# Mutating a minibinder against a Methylobacterium response regulator

The target is a response regulator from Methylobacterium.

Target sequence: MEPSSPITTYRCICESVSHPEPCALVVDDDGLIRMDAMDILQDAGFRTFEASDGDKAMTLLAREHAVIVLLFTDVQMPGTRNGFAVARETASRWPHIAIVVASGHVRPEPGEMPEVARFIGKPFTSDMVHDHLRDILPDGRKPAPLRNREQAGSAP

Starting binder: QNSEEEEKILEKIMTKYLEKIKEVLKEFEKTGDLKSTLEKIYKYADQFMIEVEKNVKNPKIVKRAKKYKKRILRVVKKYMEETEKKQKQ

The predicted pose of the binder on its target:
Amino acid sequence: MEPSSPITTYRCICESVSHPEPCALVVDDDGLIRMDAMDILQDAGFRTFEASDGDKAMTLLAREHAVIVLLFTDVQMPGTRNGFAVARETASRWPHIAIVVASGHVRPEPGEMPEVARFIGKPFTSDMVHDHLRDILPDGRKPAPLRNREQAGSAP
Amino acid sequence: QNSEEEEKILEKIMTKYLEKIKEVLKEFEKTGDLKSTLEKIYKYADQFMIEVEKNVKNPKIVKRAKKYKKRILRVVKKYMEETEKKQKQ
Repeated sequence: MEPSSPITTYRCICESVSHPEPCALVVDDDGLIRMDAMDILQDAGFRTFEASDGDKAMTLLAREHAVIVLLFTDVQMPGTRNGFAVARETASRWPHIAIVVASGHVRPEPGEMPEVARFIGKPFTSDMVHDHLRDILPDGRKPAPLRNREQAGSAP
Repeated sequence: QNSEEEEKILEKIMTKYLEKIKEVLKEFEKTGDLKSTLEKIYKYADQFMIEVEKNVKNPKIVKRAKKYKKRILRVVKKYMEETEKKQKQ
């Protein structure tokens, strides 16, 4: 069949290419909180990109969207784009990217963020973030540490 | 049971001590005094746990606070390392 059988070799190559290390973008103007979120996501198995405001986030997304599977963004940030604007533009332009919006428990009004985006309250813990990620990421995009948080069990 | 109240209390304590940590890190950005800054950070981390254990009785919530403290201390050290790199000019 394939001397490097297209089906067999293709499946192995596709699995490597189709499942590169998942990348997440963290957007927060607070350097400590941004680094905290990056640490949580790195522990879950993501590589991370970071941006300190919404405009820089959009520039980075335009360049790296193909490898980014998760946007983790604060709501209130200085500049021309707040986190809701970043979330709306991301959902419109790159629907493959899962979106988490973090805020101090203020829920958005209808239409302020995309319906597919998930809200998480601040201050957040590792368990809070990991639980949300298990809910919103497809199984093929869950890195191994995230699956191990469920103790190898199934979701409910 | 008032597990929901204790979660809110933890949230307030976490917010309080994060602000104290941010103030110490702003001073560090000016002084570069690593040892003095770490001593203050560890002292606040200890005070955080004392206040949590004083106000929160649910052991699952206390355990989560201990995990949060450990993670924040790790992140603070990374933040200080990055700050020193910037100050090499």

All structures and binding effects described here are computed predictions, not measurements.

## Step 1: Ile72Leu and Lys78Met

In binder helix 3, Ile72 grazes the target's Asp36 and Lys78 forms a salt bridge with its Asp39. Gain, loss or no change from Ile72Leu with Lys78Met?

A predicted gain, and this becomes the working design. Leu72 makes no lasting target contact, Met78 rests against the target's Met35, and the binder's Arg71 picks up salt bridges to Asp39 and Asp43. Adding nonpolar contact while keeping Asp39 paired may help, but neither mutation can be credited alone.

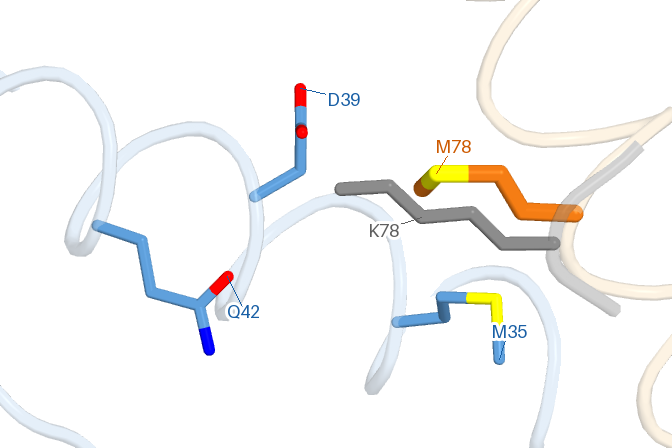
Lys78Met near Met35, Asp39 and Gln42, with the old side chain gray, the new one orange and target residues blue. These views use one predicted model apiece and draw its polar contacts as dashes; some don't hold up in repeat predictions, and the text doesn't count them.

## Step 2: Leu18Gly and Tyr79Arg

Binder Leu18, in helix 1, touches target Ile33, while Tyr79, in helix 3, covers target Gly31, Leu32 and Met35. Is there any binding benefit from Leu18Gly with Tyr79Arg?

None. The pair is a large predicted liability, with no reliable bound structure. Glycine removes a greasy side chain and arginine brings charge to a nonpolar patch, so either could be responsible.

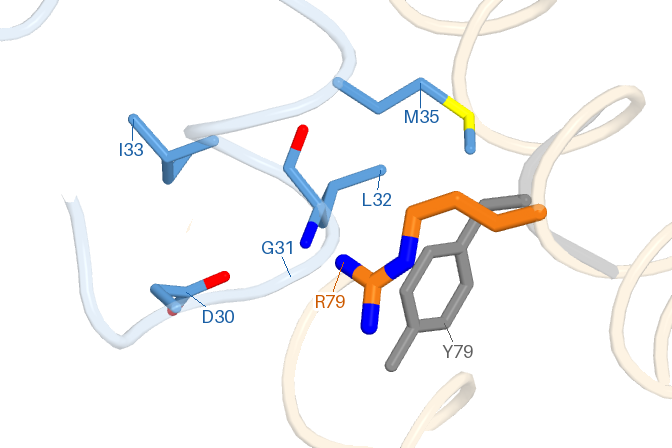
Tyr79Arg overlaid on the earlier pose, near target residues Asp30 through Ile33 and Met35.

## Step 3: Arg74Tyr

Arg74, in binder helix 3, forms a salt bridge with target Asp39. What happens to binding if Arg74Tyr is introduced?

Predicted binding drops sharply, and the binder's placement becomes uncertain. A neutral ring cannot make that salt bridge, which may explain the loss.

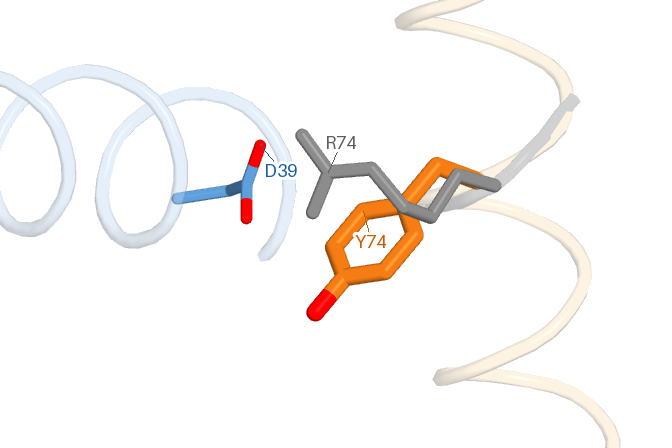
Arg74Tyr overlaid on the earlier pose, beside target Asp39.

## Step 4: Glu11Leu and Leu25Met

In binder helix 1, Glu11 brushes the target's Lys122 and Pro123, and Leu25 lies against its Leu32. Which binds more tightly, the Glu11Leu/Leu25Met variant or the working design?

The working design, by a wide predicted margin. The variant has no convincing docked arrangement, and the two mutations' effects cannot be separated.

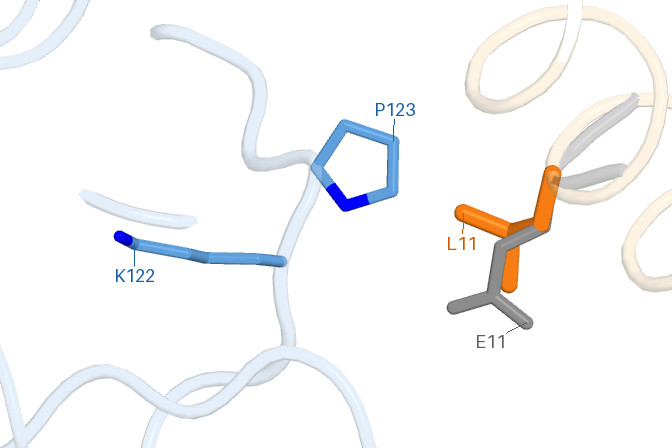
Glu11Leu overlaid on the earlier pose, near target Lys122 and Pro123.

## Step 5: Met14Tyr and Val75His

Binder Met14, in helix 1, touches target Pro123. Val75, in helix 3, sits against target Met35, Asp36 and Asp39. Do Met14Tyr and Val75His bring a gain, a loss or no change?

A large predicted loss, leaving no trustworthy complex. Both mutations put rings at existing contacts, so crowding at either is plausible.

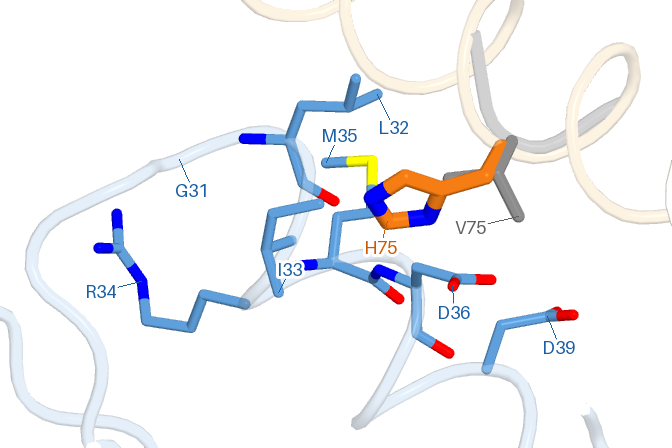
Val75His overlaid on the earlier pose, near target residues Gly31 through Asp36 and Asp39.

## Step 6: Tyr79Gln

The ring of binder Tyr79 lies across target Gly31, Leu32 and Met35. Does Tyr79Gln offer any binding benefit?

No, it is predicted to be a serious liability, and the binder finds no dependable position. Polar, flexible glutamine is probably a poor substitute for a broad ring on this nonpolar surface.

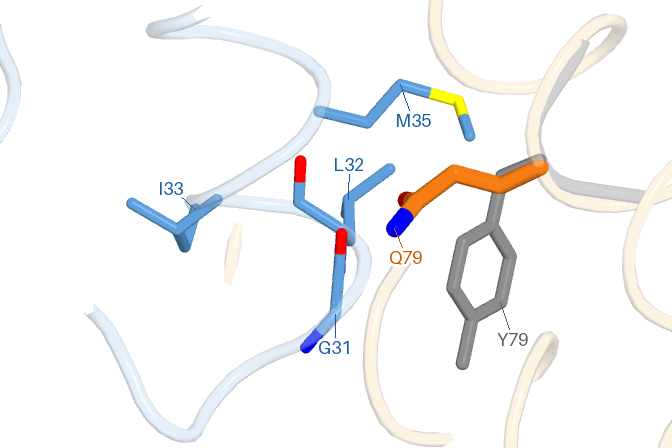
Tyr79Gln overlaid on the earlier pose, near target Gly31, Leu32, Ile33 and Met35.

## Step 7: Val75Tyr

Binder Val75 nestles against Met35, Asp36 and Asp39 on a target helix. Suppose Val75Tyr is introduced: what happens to binding?

Modelled binding falls steeply, with no credible docking. Together with the histidine variant, this suggests too little room for a ring between the two helices.

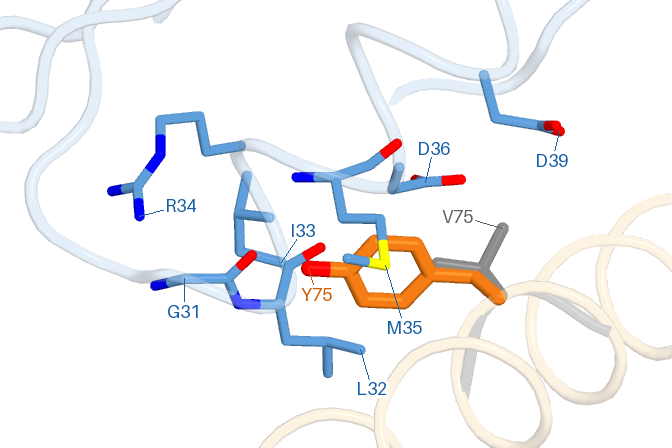
Val75Tyr overlaid on the earlier pose, near target residues Gly31 through Asp36 and Asp39.

## Step 8: Lys22Gln and Arg74Lys

Lys22, in binder helix 1, pairs with the target's Asp30 and leans on its Ile33. Binder Arg74 pairs with target Asp39. Between the Lys22Gln/Arg74Lys variant and the working design, which binds more tightly?

The working design is predicted to bind far better, and the variant's placement is unreliable. Glutamine gives up the charge facing Asp30 while Lys74 stays positive, making Lys22Gln the likelier culprit, though it is not tested alone.

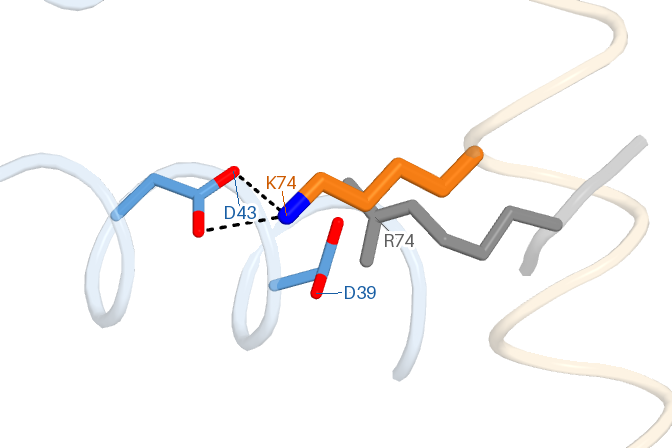
Arg74Lys beside target Asp39 and Asp43.

## Step 9: Val76Ile

Val76, in binder helix 3, only skims target Leu32. Gain, loss or no change from Val76Ile?

A large computed loss, with no well-defined complex. So faint a contact does not explain it; the working design may simply be easy to upset.

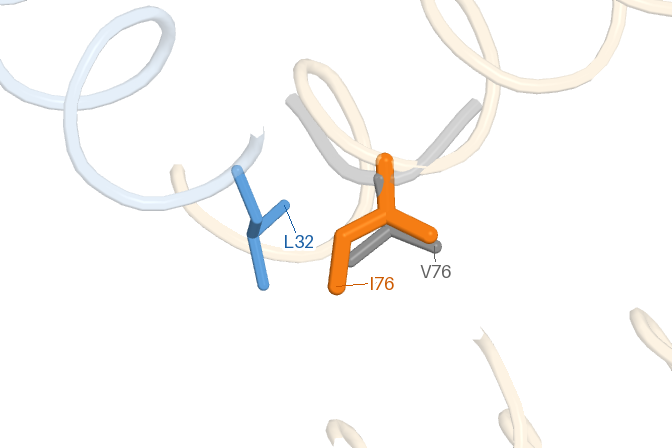
Val76Ile overlaid on the earlier pose, beside target Leu32.

## Step 10: Glu11Ala

Binder Glu11 is in marginal contact with Lys122 and Pro123 of a target loop. Is there any binding benefit from Glu11Ala?

None. The predicted penalty is severe, and the binder no longer docks convincingly. Again, the original contacts seem too light to account for the result.

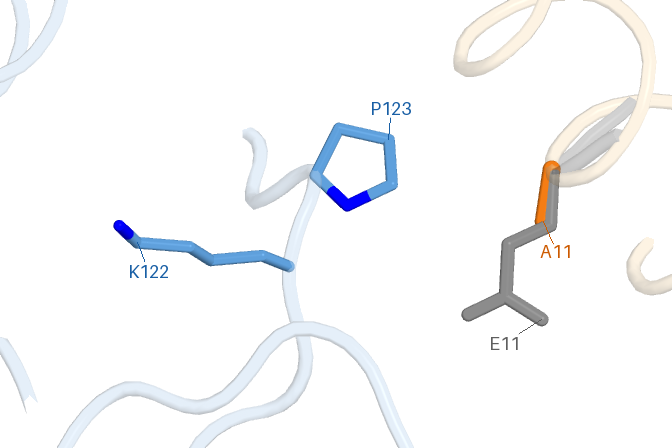
Glu11Ala overlaid on the earlier pose, near target Lys122 and Pro123.

## Step 11: Arg64Glu and Arg74Lys

In binder helix 3, Arg64 just reaches the target's Asp127, and Arg74 pairs with its Asp39. What happens to binding when Arg64Glu and Arg74Lys go in together?

Predicted binding increases, and both mutations join the working design. Glu64 settles against target Thr125, and Lys74 keeps the salt bridge to Asp39. The Thr125 contact may help, but an acid near Asp127 is no obvious improvement and neither mutation is isolated. Lysine's acceptance here adds to the suspicion of Lys22Gln in step 8.

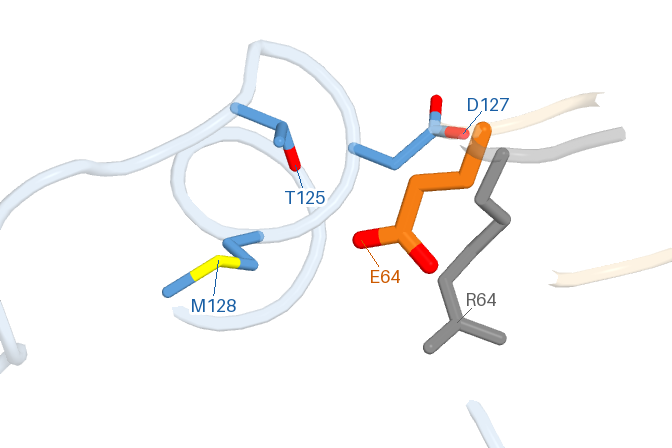
Arg64Glu near target Thr125, Asp127 and Met128.

## Step 12: Lys70Ala

Lys70, in binder helix 3, has no consistent contact with the target. Which binds more tightly, the Lys70Ala variant or the working design?

The variant is predicted to, and it becomes the working design. Ala70 has no consistent target contact either, so contacts offer no explanation. Alanine favors helices and might steady this one.

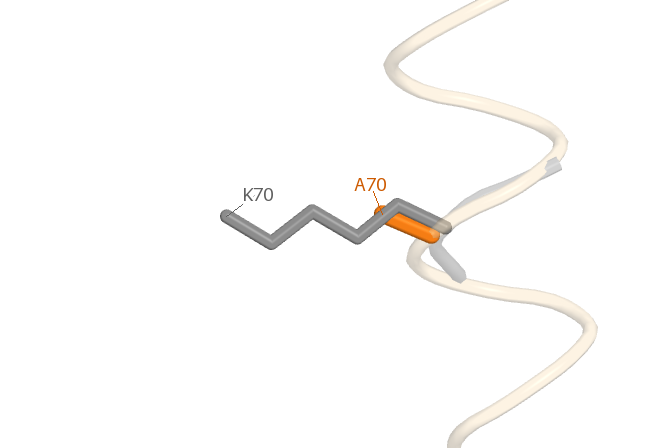
Lys70Ala, with no target residue near enough to be drawn.

## Step 13: Glu11Val

Binder Glu11 now only brushes target Pro123. Is Glu11Val a gain, a loss or no change?

A predicted gain, which is carried forward. Val11 lightly touches the target's Pro123 and Met128, and its binder neighbors gain contacts: Glu7 with Met128, Met14 with Phe124, and Thr15 with Pro123. Valine may let helix 1 sit closer. Alanine and leucine (the latter alongside Leu25Met) fared badly on an earlier design, so the benefit may depend on valine's shape or on the intervening mutations.

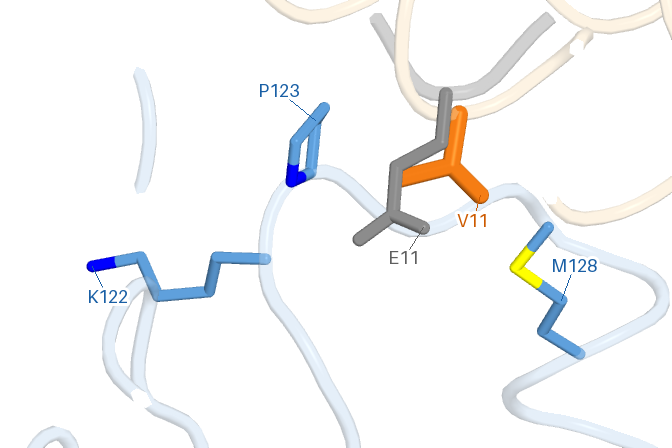
Glu11Val near target Lys122, Pro123 and Met128.

## Step 14: Val76Ile

Binder Val76 still just grazes target Leu32. Does Val76Ile bring any binding benefit to the current working design?

No real benefit or harm is predicted, so valine stays. Ile76 touches Leu32 just as lightly. The contrast with step 9 suggests that the earlier design was fragile, so the other steep losses on it may overstate how strict those positions are.

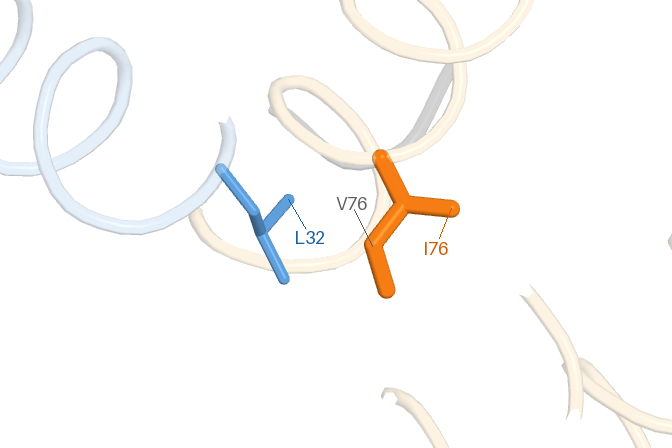
Val76Ile beside target Leu32.

## Step 15: Lys12Glu

Lys12, in binder helix 1, makes no sustained target contact. If Lys12Glu is introduced, what happens to binding?

Predicted binding stays about where it is, and the mutation is not kept. Glu12 also stays clear of the target, which is probably why reversing the charge matters little.

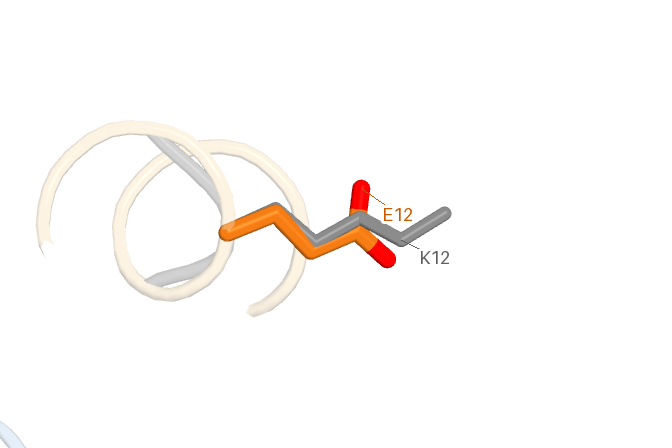
Lys12Glu, with no target residue within drawing range.

## Step 16: Arg71Asn

Arg71, in binder helix 3, forms salt bridges with the target's Asp39 and Asp43, hydrogen-bonds to the Asp39 backbone and lies against Ile40. Which binds more tightly, the Arg71Asn variant or the working design?

The working design has the better predicted binding. Asn71 trades those contacts for a hydrogen bond to target Ser126, while binder Glu7 and Glu64 lose their contacts with Met128 and Asp127, respectively. Asparagine appears to lack the reach and charge this acidic patch calls for.

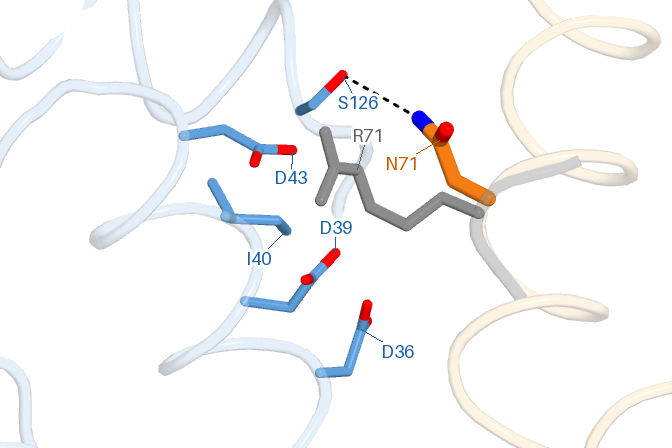
Arg71Asn near target Asp36, Asp39, Ile40, Asp43 and Ser126.

## Step 17: Tyr79Pro

Binder Tyr79 still spans target Gly31, Leu32 and Met35. Gain, loss or no change from Tyr79Pro?

A large predicted loss. Pro79 keeps only Met35. Binder Leu72 now reaches Leu32, but Lys22 comes off Ile33 and Leu25 comes off Leu32. Like arginine and glutamine, proline lacks the broad aromatic face that seems to suit this patch, and it may also distort the helix.

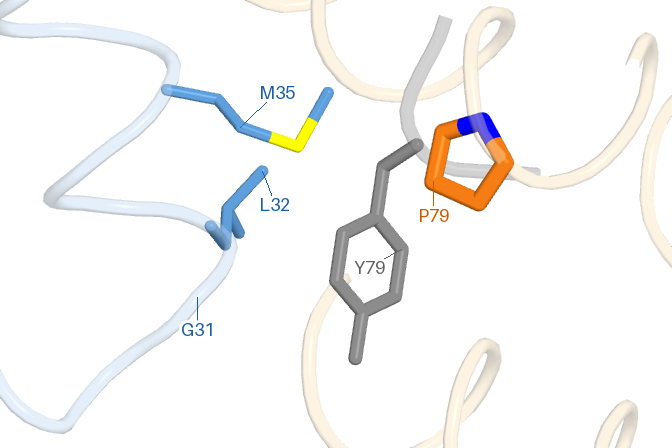
Tyr79Pro near target Gly31, Leu32 and Met35.

## The resulting design

The best design is the one from step 13, carrying Glu11Val, Arg64Glu, Lys70Ala, Ile72Leu, Arg74Lys and Lys78Met. It is predicted to bind far better than the starting binder, with a confidently modelled interface.

Final binder: QNSEEEEKILVKIMTKYLEKIKEVLKEFEKTGDLKSTLEKIYKYADQFMIEVEKNVKNPKIVKEAKKYKARLLKVVKMYMEETEKKQKQ

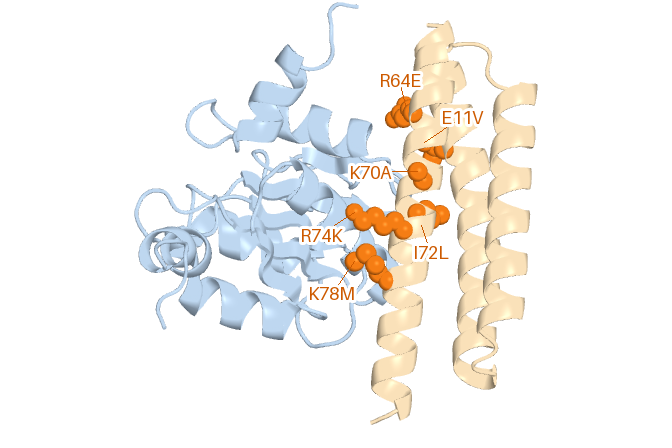
The final complex, with the target pale blue, the binder pale orange and side chains that differ from the start as orange spheres.

## What this target wants from a binder

The predictions favor nonpolar cover for the target's Gly31, Leu32, Ile33 and Met35. The binder supplies it with aromatic Tyr79, compact Val75, Leu18 and Leu25, while Glu82 also lies against Met35.

They favor long, positive side chains facing the target's acids: binder Arg71 at Asp39 and Asp43, Lys74 at Asp39, Lys22 at Asp30, and Lys67 at Asp127. Lys67 is never varied, so its importance is inferred from contacts alone.

Along target Pro123 to Met128, they favor close packing from binder Glu7, Met14, Thr15 and Tyr68, with valine at position 11. Binder Glu64 hydrogen-bonds to Thr125, although its charge sits close to the like charge of Asp127.

The predictions disfavor replacing the binder's ring at 79, putting a ring at 75, or removing the positive charge at 71, 74 and possibly 22. The warnings for 22, 74 and 75 come from an apparently fragile design and are less certain.